# Changing an antibody against a biotin carboxyl carrier protein

The target is the biotin carboxyl carrier protein subunit of acetyl-CoA carboxylase from Thermoprotei.

Target sequence: MRRKFRVVLDGEVYEVEVEVEEGLSDLETLLRSLQTGIVRSVSTTGREVGARAEGAIQAPITGRVVEVRVKAGEMVDAGSTLVVMEAMKTRVEVRAPKRGRVREVYVKAGDVVKQGDPLLALA

Starting antibody Fv, numbered sequentially along each chain: VH: EVQLVQSGAEVKKPGESLRISCKGSGYTFTNFAIEWVRQMPGKGLEWMGDIFPDDSDTTYSPSFQGHVTISADKSISTAYLQWSSLKASDTAMYYCARTVSSGGTAEYYWGQGTLVTVSS VL: DIVMTQTPLSLPVTPGEPASISCKSSQSFLGSPIASKHLTWYLQKPGQSPQLLIYWLSDRASGVPDRFSGSGSGTDFTLKISRVEAEDVGVYYCQNSFGTPRTFGQGTKLEIK

The predicted pose of the binder on its target:
């Protein structure tokens, strides 16, 4: 089943959608998702990075980039998966918050990123 | 094949205006930024700024903001660098470039350069 | 803005010998290790446009011989040439290529003694 959580880390607000076993409490669901690596999507209210802070998509959690599903120059729709991450064996899909063009991609598969690190610029 | 072809060399006097061009071909021009780089005679490379032609989003290096205008005409796949009033210190080679960071690949293209000479 | 400082500015080398070029940034790129991976090295041969050598800190561009290597972390970056050949003559530039502005180092002119 899918559940959404509003998570506050270091003053940043995230919405996290996870896929979890039925019957877990909300806290157990969030903790299990962080431990098992199954997270459906994360979005952030973000921090600015560089001169192109508008459209910058930041890592919602500390983890490893598993896959980058987009290229610079590509137009994407809202909800499109941009990057797949892994944190504590939980997979996290980083999705486009809006329709826009991928202007730069700052990461590649295998990169280790911290929460708040820029992944790509979307405009 | 991706190419950036720049306009020809210019000889100008101080106070004159100038617009030089960079035409992109072999790719969808609106998908990528075009950057401008100055090289003064005998000196190094200086990043001047860039433009995304799809929405004209433009960024200038602080050293060049207010001194030049970067623009593009996406209907003809062309970026421009413009001065309203040239100075002798604007004498330089000017390059356009398209450099893109995407998933661990490098697709870096440079124009051939446009020599601008400004003298009395 | 981040200032990129290269040393040396002039590098005469005997063919067959190694060369090393240092590039230092005035601060860490946005305080992020991922951002500091966006260091680029160019070679500008006499009379030519710049050509890509190294991107993403240590990745060689297509066609660049394996005698070229890039490394670094934090604010300190290095380009090494394990054995200089005559074709390596030109000016080498590092560049902060994370986001904008994309500042260059001053250049290092490599010449054959």
């Amino acid at each position: 089943m899918r559940r959404k959580f509003r998570v506050v880390l270091d003053g940043e607000v995230y919405e996290v959608e996870v896929e979890v076993e039925e019957g877990l409490s909300d806290l157990e669901t969030l903790l299990r998702s962080l431990q098992t690596g199954i997270v459906r999507s994360v979005s952030t209210t973000g921090r600015e990075v560089g001169a192109r802070a508008e459209g910058a998509i930041q890592a919602p959690i500390t983890g490893r980039v598993v896959e980058v599903r987009v290229k610079a120059g590509e137009m994407v729709d809202a909800g499109s998966t941009l990057v797949v991450m892994e944190a504590m064996k939980t997979r996290v899909e980083v999705r486009a918050p809006k329709r826009g063009r991928v202007r730069e991609v700052y990461v590649k598969a295998g990169d280790v990123v911290k929460q708040g690190d820029p992944l790509l610029a979307l405009a | 094949e991706v190419q950036l072809v720049q306009s020809g060399a210019e000889v100008k006097k101080p106070g004159e205006s100038l617009r030089i061009s960079c035409k992109g071909s072999g790719y969808t021009f609106t998908n990528f930024a075009i950057e401008w780089v100055r090289q003064m005679p005998g000196k190094g490379l200086e990043w001047m700024g860039d433009i995304f032609p799809d929405d004209s989003d433009t960024t200038y290096s602080p050293s060049f903001q207010g001194h030049v205008t970067i623009s593009a005409d996406k209907s003809i796949s062309t970026a421009y660098l413009q001065w309203s009033s040239l100075k002798a210190s604007d004498t330089a080679m000017y390059y356009c470039a398209r450099t893109v960071s995407s998933g661990g690949t490098a697709e870096y293209y440079w124009g051939q350069g446009t020599l601008v000479t400004v003298s009395s | 803005d981040i200032v990129m400082t290269q040393t040396p500015l002039s590098l005469p080398v005997t063919p067959g010998e190694p060369a090393s070029i240092s590039c230092k940034s005035s601060q860490s790129f946005l305080g992020s290790p991922i951002a500091s991976k966006h260091l680029t090295w160019y070679l500008q041969k006499p009379g030519q446009s710049p050509q890509l050598l190294i991107y993403w800190l240590s990745d060689r561009a297509s066609g660049v011989p394996d005698r070229f290597s890039g490394s670094g972390s934090g604010t300190d970056f290095t380009l090494k040439i394990s054995r200089v050949e005559a074709e390596d003559v030109g000016v080498y530039y590092c560049q902060n290529s994370f986001g904008t502005p994309r500042t260059f180092g001053q250049g290092t002119k490599l010449e054959i003694k």

Every structure and effect on binding described here comes from computation, not experiment.

## 1. Heavy-chain G104L with light-chain S32M and I34D

Heavy-chain G104 grazes target K108. In light-chain CDR-L1, S32 hydrogen-bonds to target D117, and I34 packs against target V107, D111, V113, D117 and P118.

The mutant is predicted to fall far short of the starting design and has no reliable pose. Aspartate probably suits this patch poorly, bringing negative charge to nonpolar and acidic neighbours, though the other changes may also hurt.

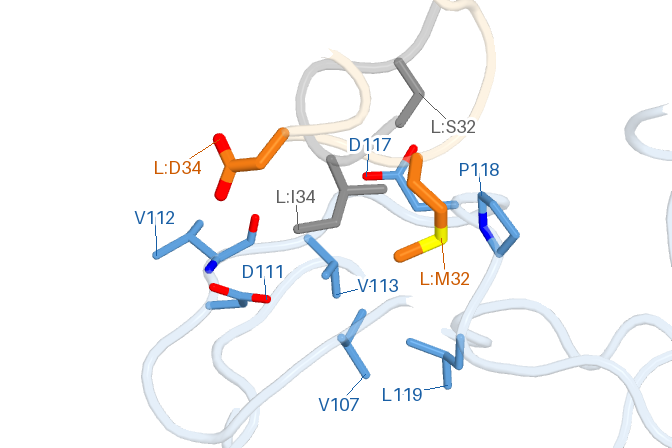
Light-chain I34D and S32M laid onto the earlier pose near target V107, D111, V113 and D117, with old side chains gray, new ones orange and target residues blue. Here and below, any dashes link polar atoms that lie close in one sampled model; some don't hold up in repeat predictions, and the text doesn't count them.

## 2. Heavy-chain D54N with light-chain I34T

Heavy-chain D54, in CDR-H2, forms salt bridges with target R101 and R103. Light-chain I34 covers the patch around target V107 and V113.

After these changes, the modelled hold on the target is far looser than the starting design's, and the pose is uncertain. Both replacements look conservative, but asparagine lacks the charge and threonine offers less nonpolar surface. Either loss could matter.

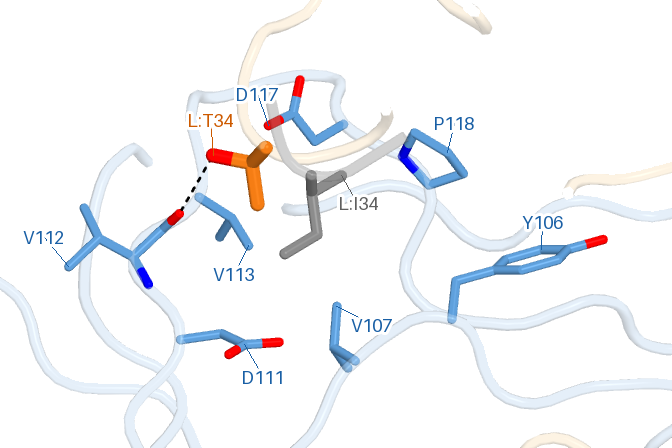
Light-chain I34T with target V107, D111, V113, D117 and P118.

## 3. Heavy-chain G104A with light-chain G99S

Heavy-chain G104, in CDR-H3, only brushes target K108, as light-chain G99, in CDR-L3, does target E104 and Y106.

The antibody is now expected to bind far less readily, and no dependable pose emerges. Such faint contacts do not explain the drop. One or both loops may need glycine's small size or backbone freedom.

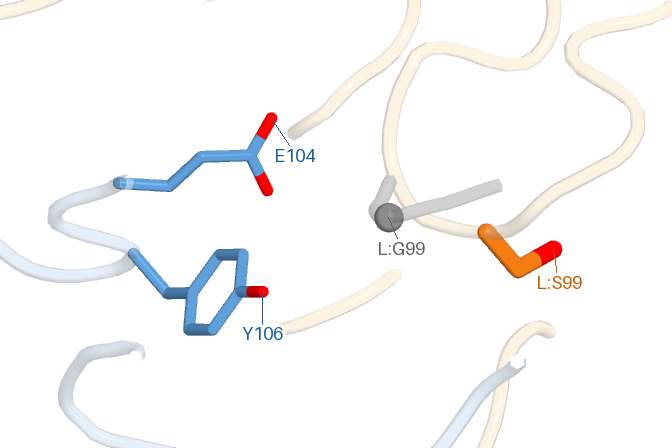
Light-chain G99S laid onto the earlier pose beside target E104 and Y106.

## 4. Heavy-chain D57R with light-chain F98W

Heavy-chain D57 packs against target R103 and forms a salt bridge with it. Light-chain F98, in CDR-L3, rests on target Y106 and P118.

In the prediction, this mutant underperforms the starting design. Light-chain W98 keeps the same partners. Heavy-chain R57 pairs with target E54 and hydrogen-bonds to the target A51 backbone, but sits near the like-charged R103. Heavy-chain E35 gains a salt bridge to target R52, while light-chain R102 loses its bridge to target E104 and presses against R52. Crowded positive charges may outweigh the new pairings.

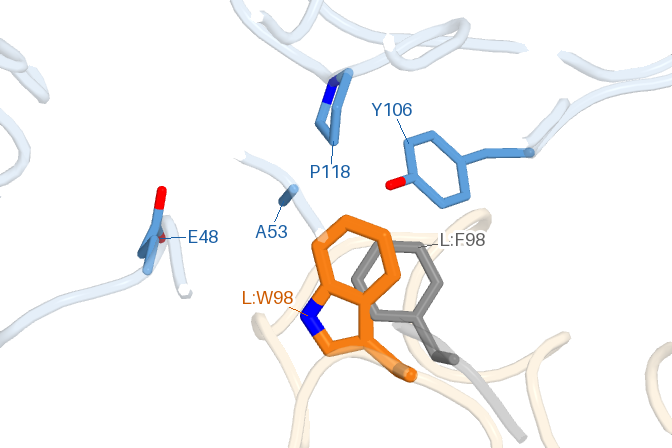
Light-chain F98W with target E48, A53, Y106 and P118.

## 5. Light-chain S32H, F98I and R102N

Light-chain S32 hydrogen-bonds to target D117, F98 packs on target Y106 and P118, and R102 forms a salt bridge with target E104.

The predicted grip is far weaker than the starting design's, with no trustworthy pose. Losing a small hydrogen-bond donor, an aromatic ring and a charge together leaves several possible causes.

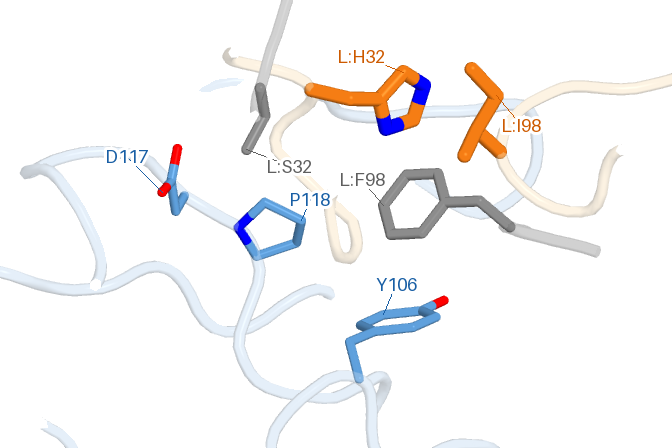
Light-chain F98I and S32H laid onto the earlier pose near target Y106, D117 and P118.

## 6. Heavy-chain F32M and G103F with light-chain F98G

Heavy-chain F32, in CDR-H1, lies against target A72 and G73, and heavy-chain G103 skims target V105, V107 and K108. Light-chain F98 contacts target Y106 and P118.

With these changes, the antibody is computed to bind far less readily and cannot be placed with confidence. Glycine removes the light-chain ring altogether, while phenylalanine may crowd CDR-H3.

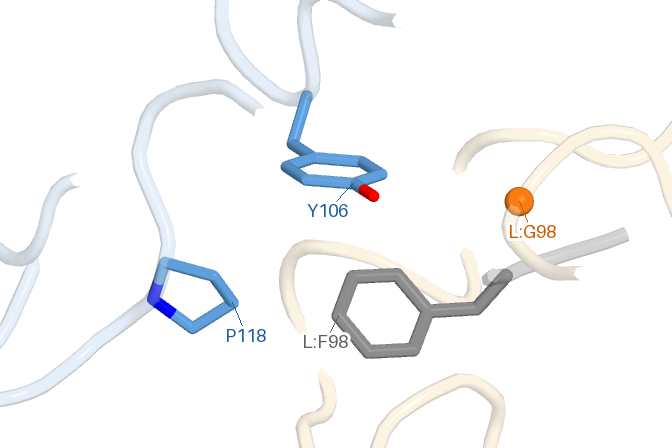
Light-chain F98G beside target Y106 and P118.

## 7. Light-chain S32Y, H38L and R102K

Light-chain S32 and R102 pair with target D117 and E104, respectively. Light-chain H38 packs on target Y106 and hydrogen-bonds to its backbone.

The mutant is predicted to perform far below the starting design, without a reliable pose. Lysine keeps the charge, but leucine cannot make histidine's side-chain hydrogen bond, and tyrosine may be too bulky for serine's place.

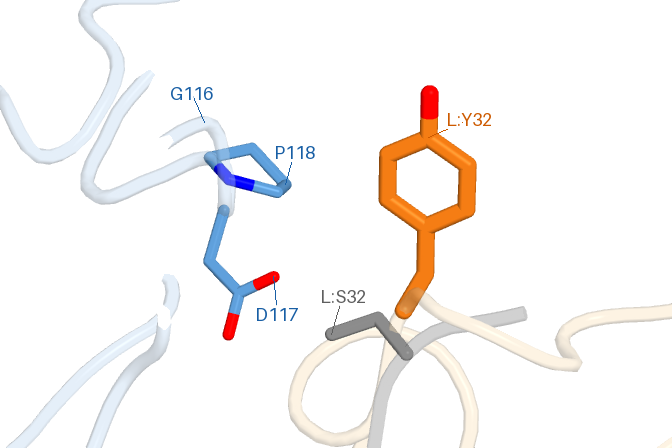
Light-chain S32Y near target G116, D117 and P118.

## 8. Heavy-chain T99I with light-chain T100P

Heavy-chain T99, at the base of CDR-H3, has no steady target contact. Light-chain T100, in CDR-L3, grazes target A51 and R52.

After these changes, the modelled antibody holds on more tightly than the starting design, and both are carried forward. Contacts at these positions stay the same and do not explain the gain. Proline may stiffen its loop, or isoleucine may improve packing within the antibody.

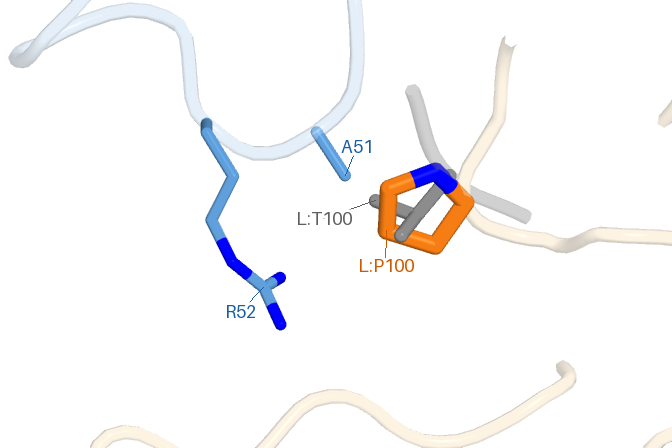
Light-chain T100P beside target A51 and R52.

## 9. Heavy-chain D55Q with light-chain F98E

Heavy-chain D55 forms a salt bridge with target R103. Light-chain F98 now packs on target G50 as well as Y106 and P118.

The mutant is expected to bind far less readily than the best design so far. Heavy-chain Q55 merely brushes target A123, light-chain E98 finds no lasting contact, and light-chain H38 loses its hydrogen bond to target Y106. Glutamine cannot replace the charge, and glutamate is probably a poor partner for tyrosine and proline rings.

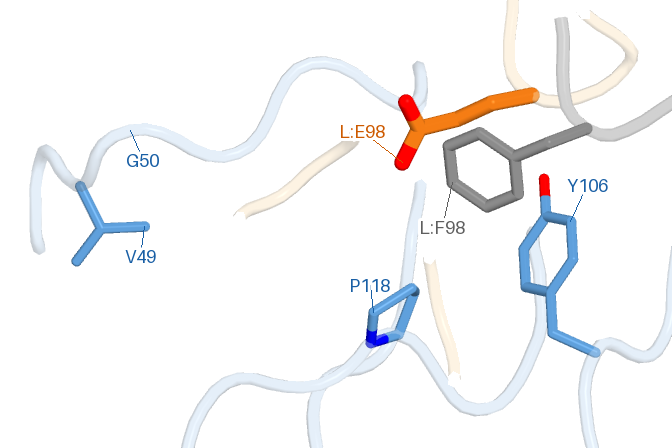
Light-chain F98E with target V49, G50, Y106 and P118.

## 10. Heavy-chain F32L, V100S and E107F

Heavy-chain F32 packs on target A72 and G73, V100 grazes target A72, and E107 makes no steady target contact.

This mutant is predicted to outperform the best design so far, and all three changes are kept. The new residues touch what the old ones did, but the pose shifts. Heavy-chain S101 gains a backbone-to-backbone hydrogen bond with target A72, replacing the bond from heavy-chain S102, and heavy-chain T105 packs on target Y106. The changes may jointly seat CDR-H3 better.

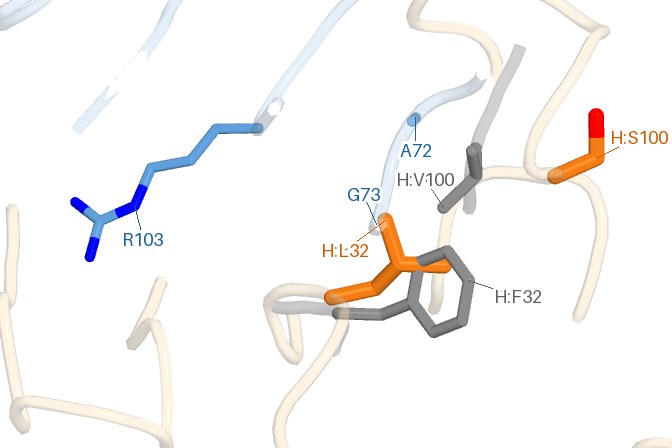
Heavy-chain F32L and V100S near target A72, G73 and R103.

## 11. Heavy-chain S101N with light-chain W56Y

Besides its backbone bond to target A72, heavy-chain S101 packs on target K71. Light-chain W56, in CDR-L2, lies against target Y106, V107 and K108.

The computed hold is about as tight as that of the best design so far, and neither change is kept. Heavy-chain N101 adds a hydrogen bond to the target A72 backbone. Light-chain Y56 packs on target K108 and D111 and hydrogen-bonds to D111 and the Y106 backbone, but no longer packs on Y106 or V107. The new bonds may only offset the lost packing.

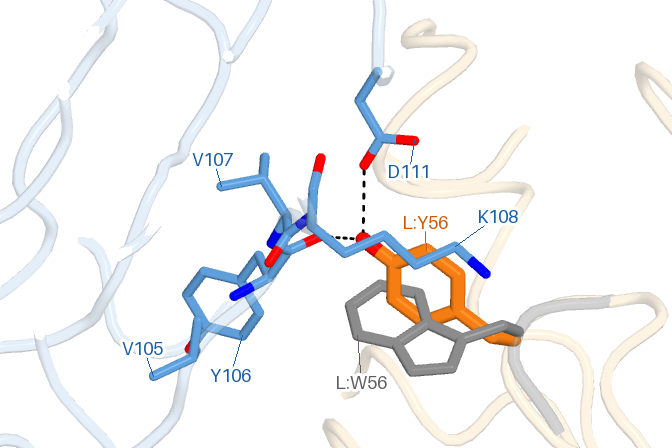
Light-chain W56Y with target Y106, V107, K108 and D111.

## 12. Heavy-chain S102T and Y108H

In the best design so far, neither of these CDR-H3 residues has a steady target contact.

With both changes, the antibody is predicted to bind more readily, and they are carried forward. Heavy-chain T102 packs on target K71, perhaps helped by its extra methyl group. Heavy-chain H108 stays clear of the target but could act indirectly. Heavy-chain D57 loses its salt bridge to target R103, suggesting that this bridge is dispensable.

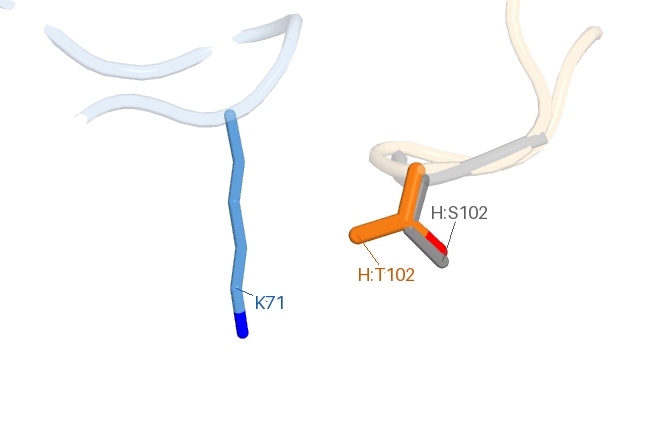
Heavy-chain S102T beside target K71, with the old antibody laid onto the new pose.

## 13. Heavy-chain F52L and D54N with light-chain G31I

Heavy-chain F52 packs on target R52 and R103, and heavy-chain D54 bridges to target R101 and R103. Light-chain G31 skims target K114.

The mutant is modelled as underperforming the best design so far, and its pose shifts. Heavy-chain L52 keeps only target R103, N54 just brushes target R101, and light-chain I31 has no stable contact. Target R103 loses heavy-chain D55 but gains bridges to heavy-chain D50 and D57, while heavy-chain N31 packs on target R101. This rearrangement apparently cannot replace an aromatic face and an acid among the arginines.

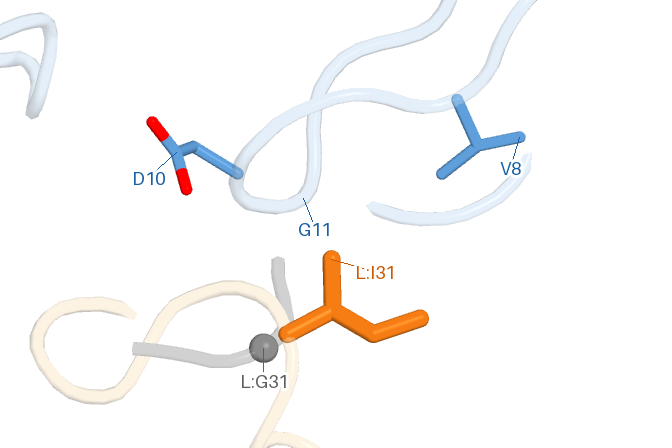
Light-chain G31I with target V8, D10 and G11.

## 14. Heavy-chain L32F, I99T and S100V

These changes restore starting residues. Heavy-chain L32 packs on target A72 and G73, I99 now grazes target A72, R103 and E104, and S100 grazes target A72.

The predicted hold is far looser than that of the best design so far. The pose shifts, heavy-chain F32 packs only on target A72, and heavy-chain T99 and V100 lack steady contacts. The three positions probably help seat the loops, though their separate shares are unknown.

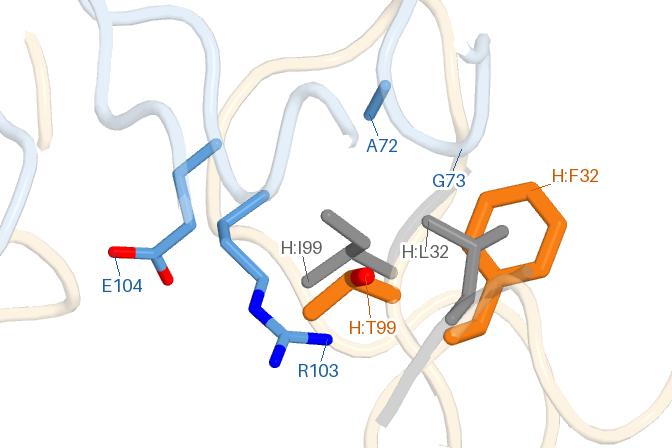
Heavy-chain L32F and I99T near target A72, G73, R103 and E104.

## The resulting design

Mutant 12 is the best overall, with a confidently modelled interface and far better predicted binding than the start. It carries heavy-chain F32L, T99I, V100S, S102T, E107F and Y108H, plus light-chain T100P.

Final sequence: VH: EVQLVQSGAEVKKPGESLRISCKGSGYTFTNLAIEWVRQMPGKGLEWMGDIFPDDSDTTYSPSFQGHVTISADKSISTAYLQWSSLKASDTAMYYCARISSTGGTAFHYWGQGTLVTVSS VL: DIVMTQTPLSLPVTPGEPASISCKSSQSFLGSPIASKHLTWYLQKPGQSPQLLIYWLSDRASGVPDRFSGSGSGTDFTLKISRVEAEDVGVYYCQNSFGPPRTFGQGTKLEIK

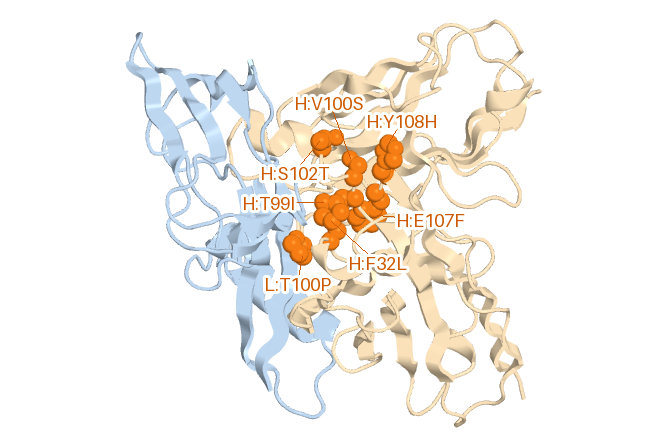
The whole final complex, with the target pale blue, the antibody pale orange and side chains that differ from the start as orange spheres.

## What this target wants

Every mutant combines changes, so preferences at single positions are inferences.

Around target R52, R101 and R103, the predictions favor heavy-chain aspartates at 50, 54 and 55 and aromatic F52. Near target K71, A72 and G73, they favor heavy-chain L32, I99 and S100 together, with the S101 backbone bond and T102 packing.

On the light chain, they favor nonpolar I34 against target V107 and V113, and F98 and H38 against target Y106. Light-chain 56 appears to accept tryptophan or tyrosine. Around these, light-chain S32 hydrogen-bonds to target D117, while K37, D59 and R102 complement the charges of target D111, K108 and E104, respectively. Light-chain P100 packs on target R52.

The predictions discourage polar replacements for light-chain I34, bulk at light-chain S32, loss of the ring at light-chain 98, and neutralizing heavy-chain D54 or D55. Positive charge beside the target's arginines also looks risky, as does replacing the glycines at heavy-chain 103 and 104 or light-chain 99. The favored route keeps the main contacts and adjusts the loop residues around them.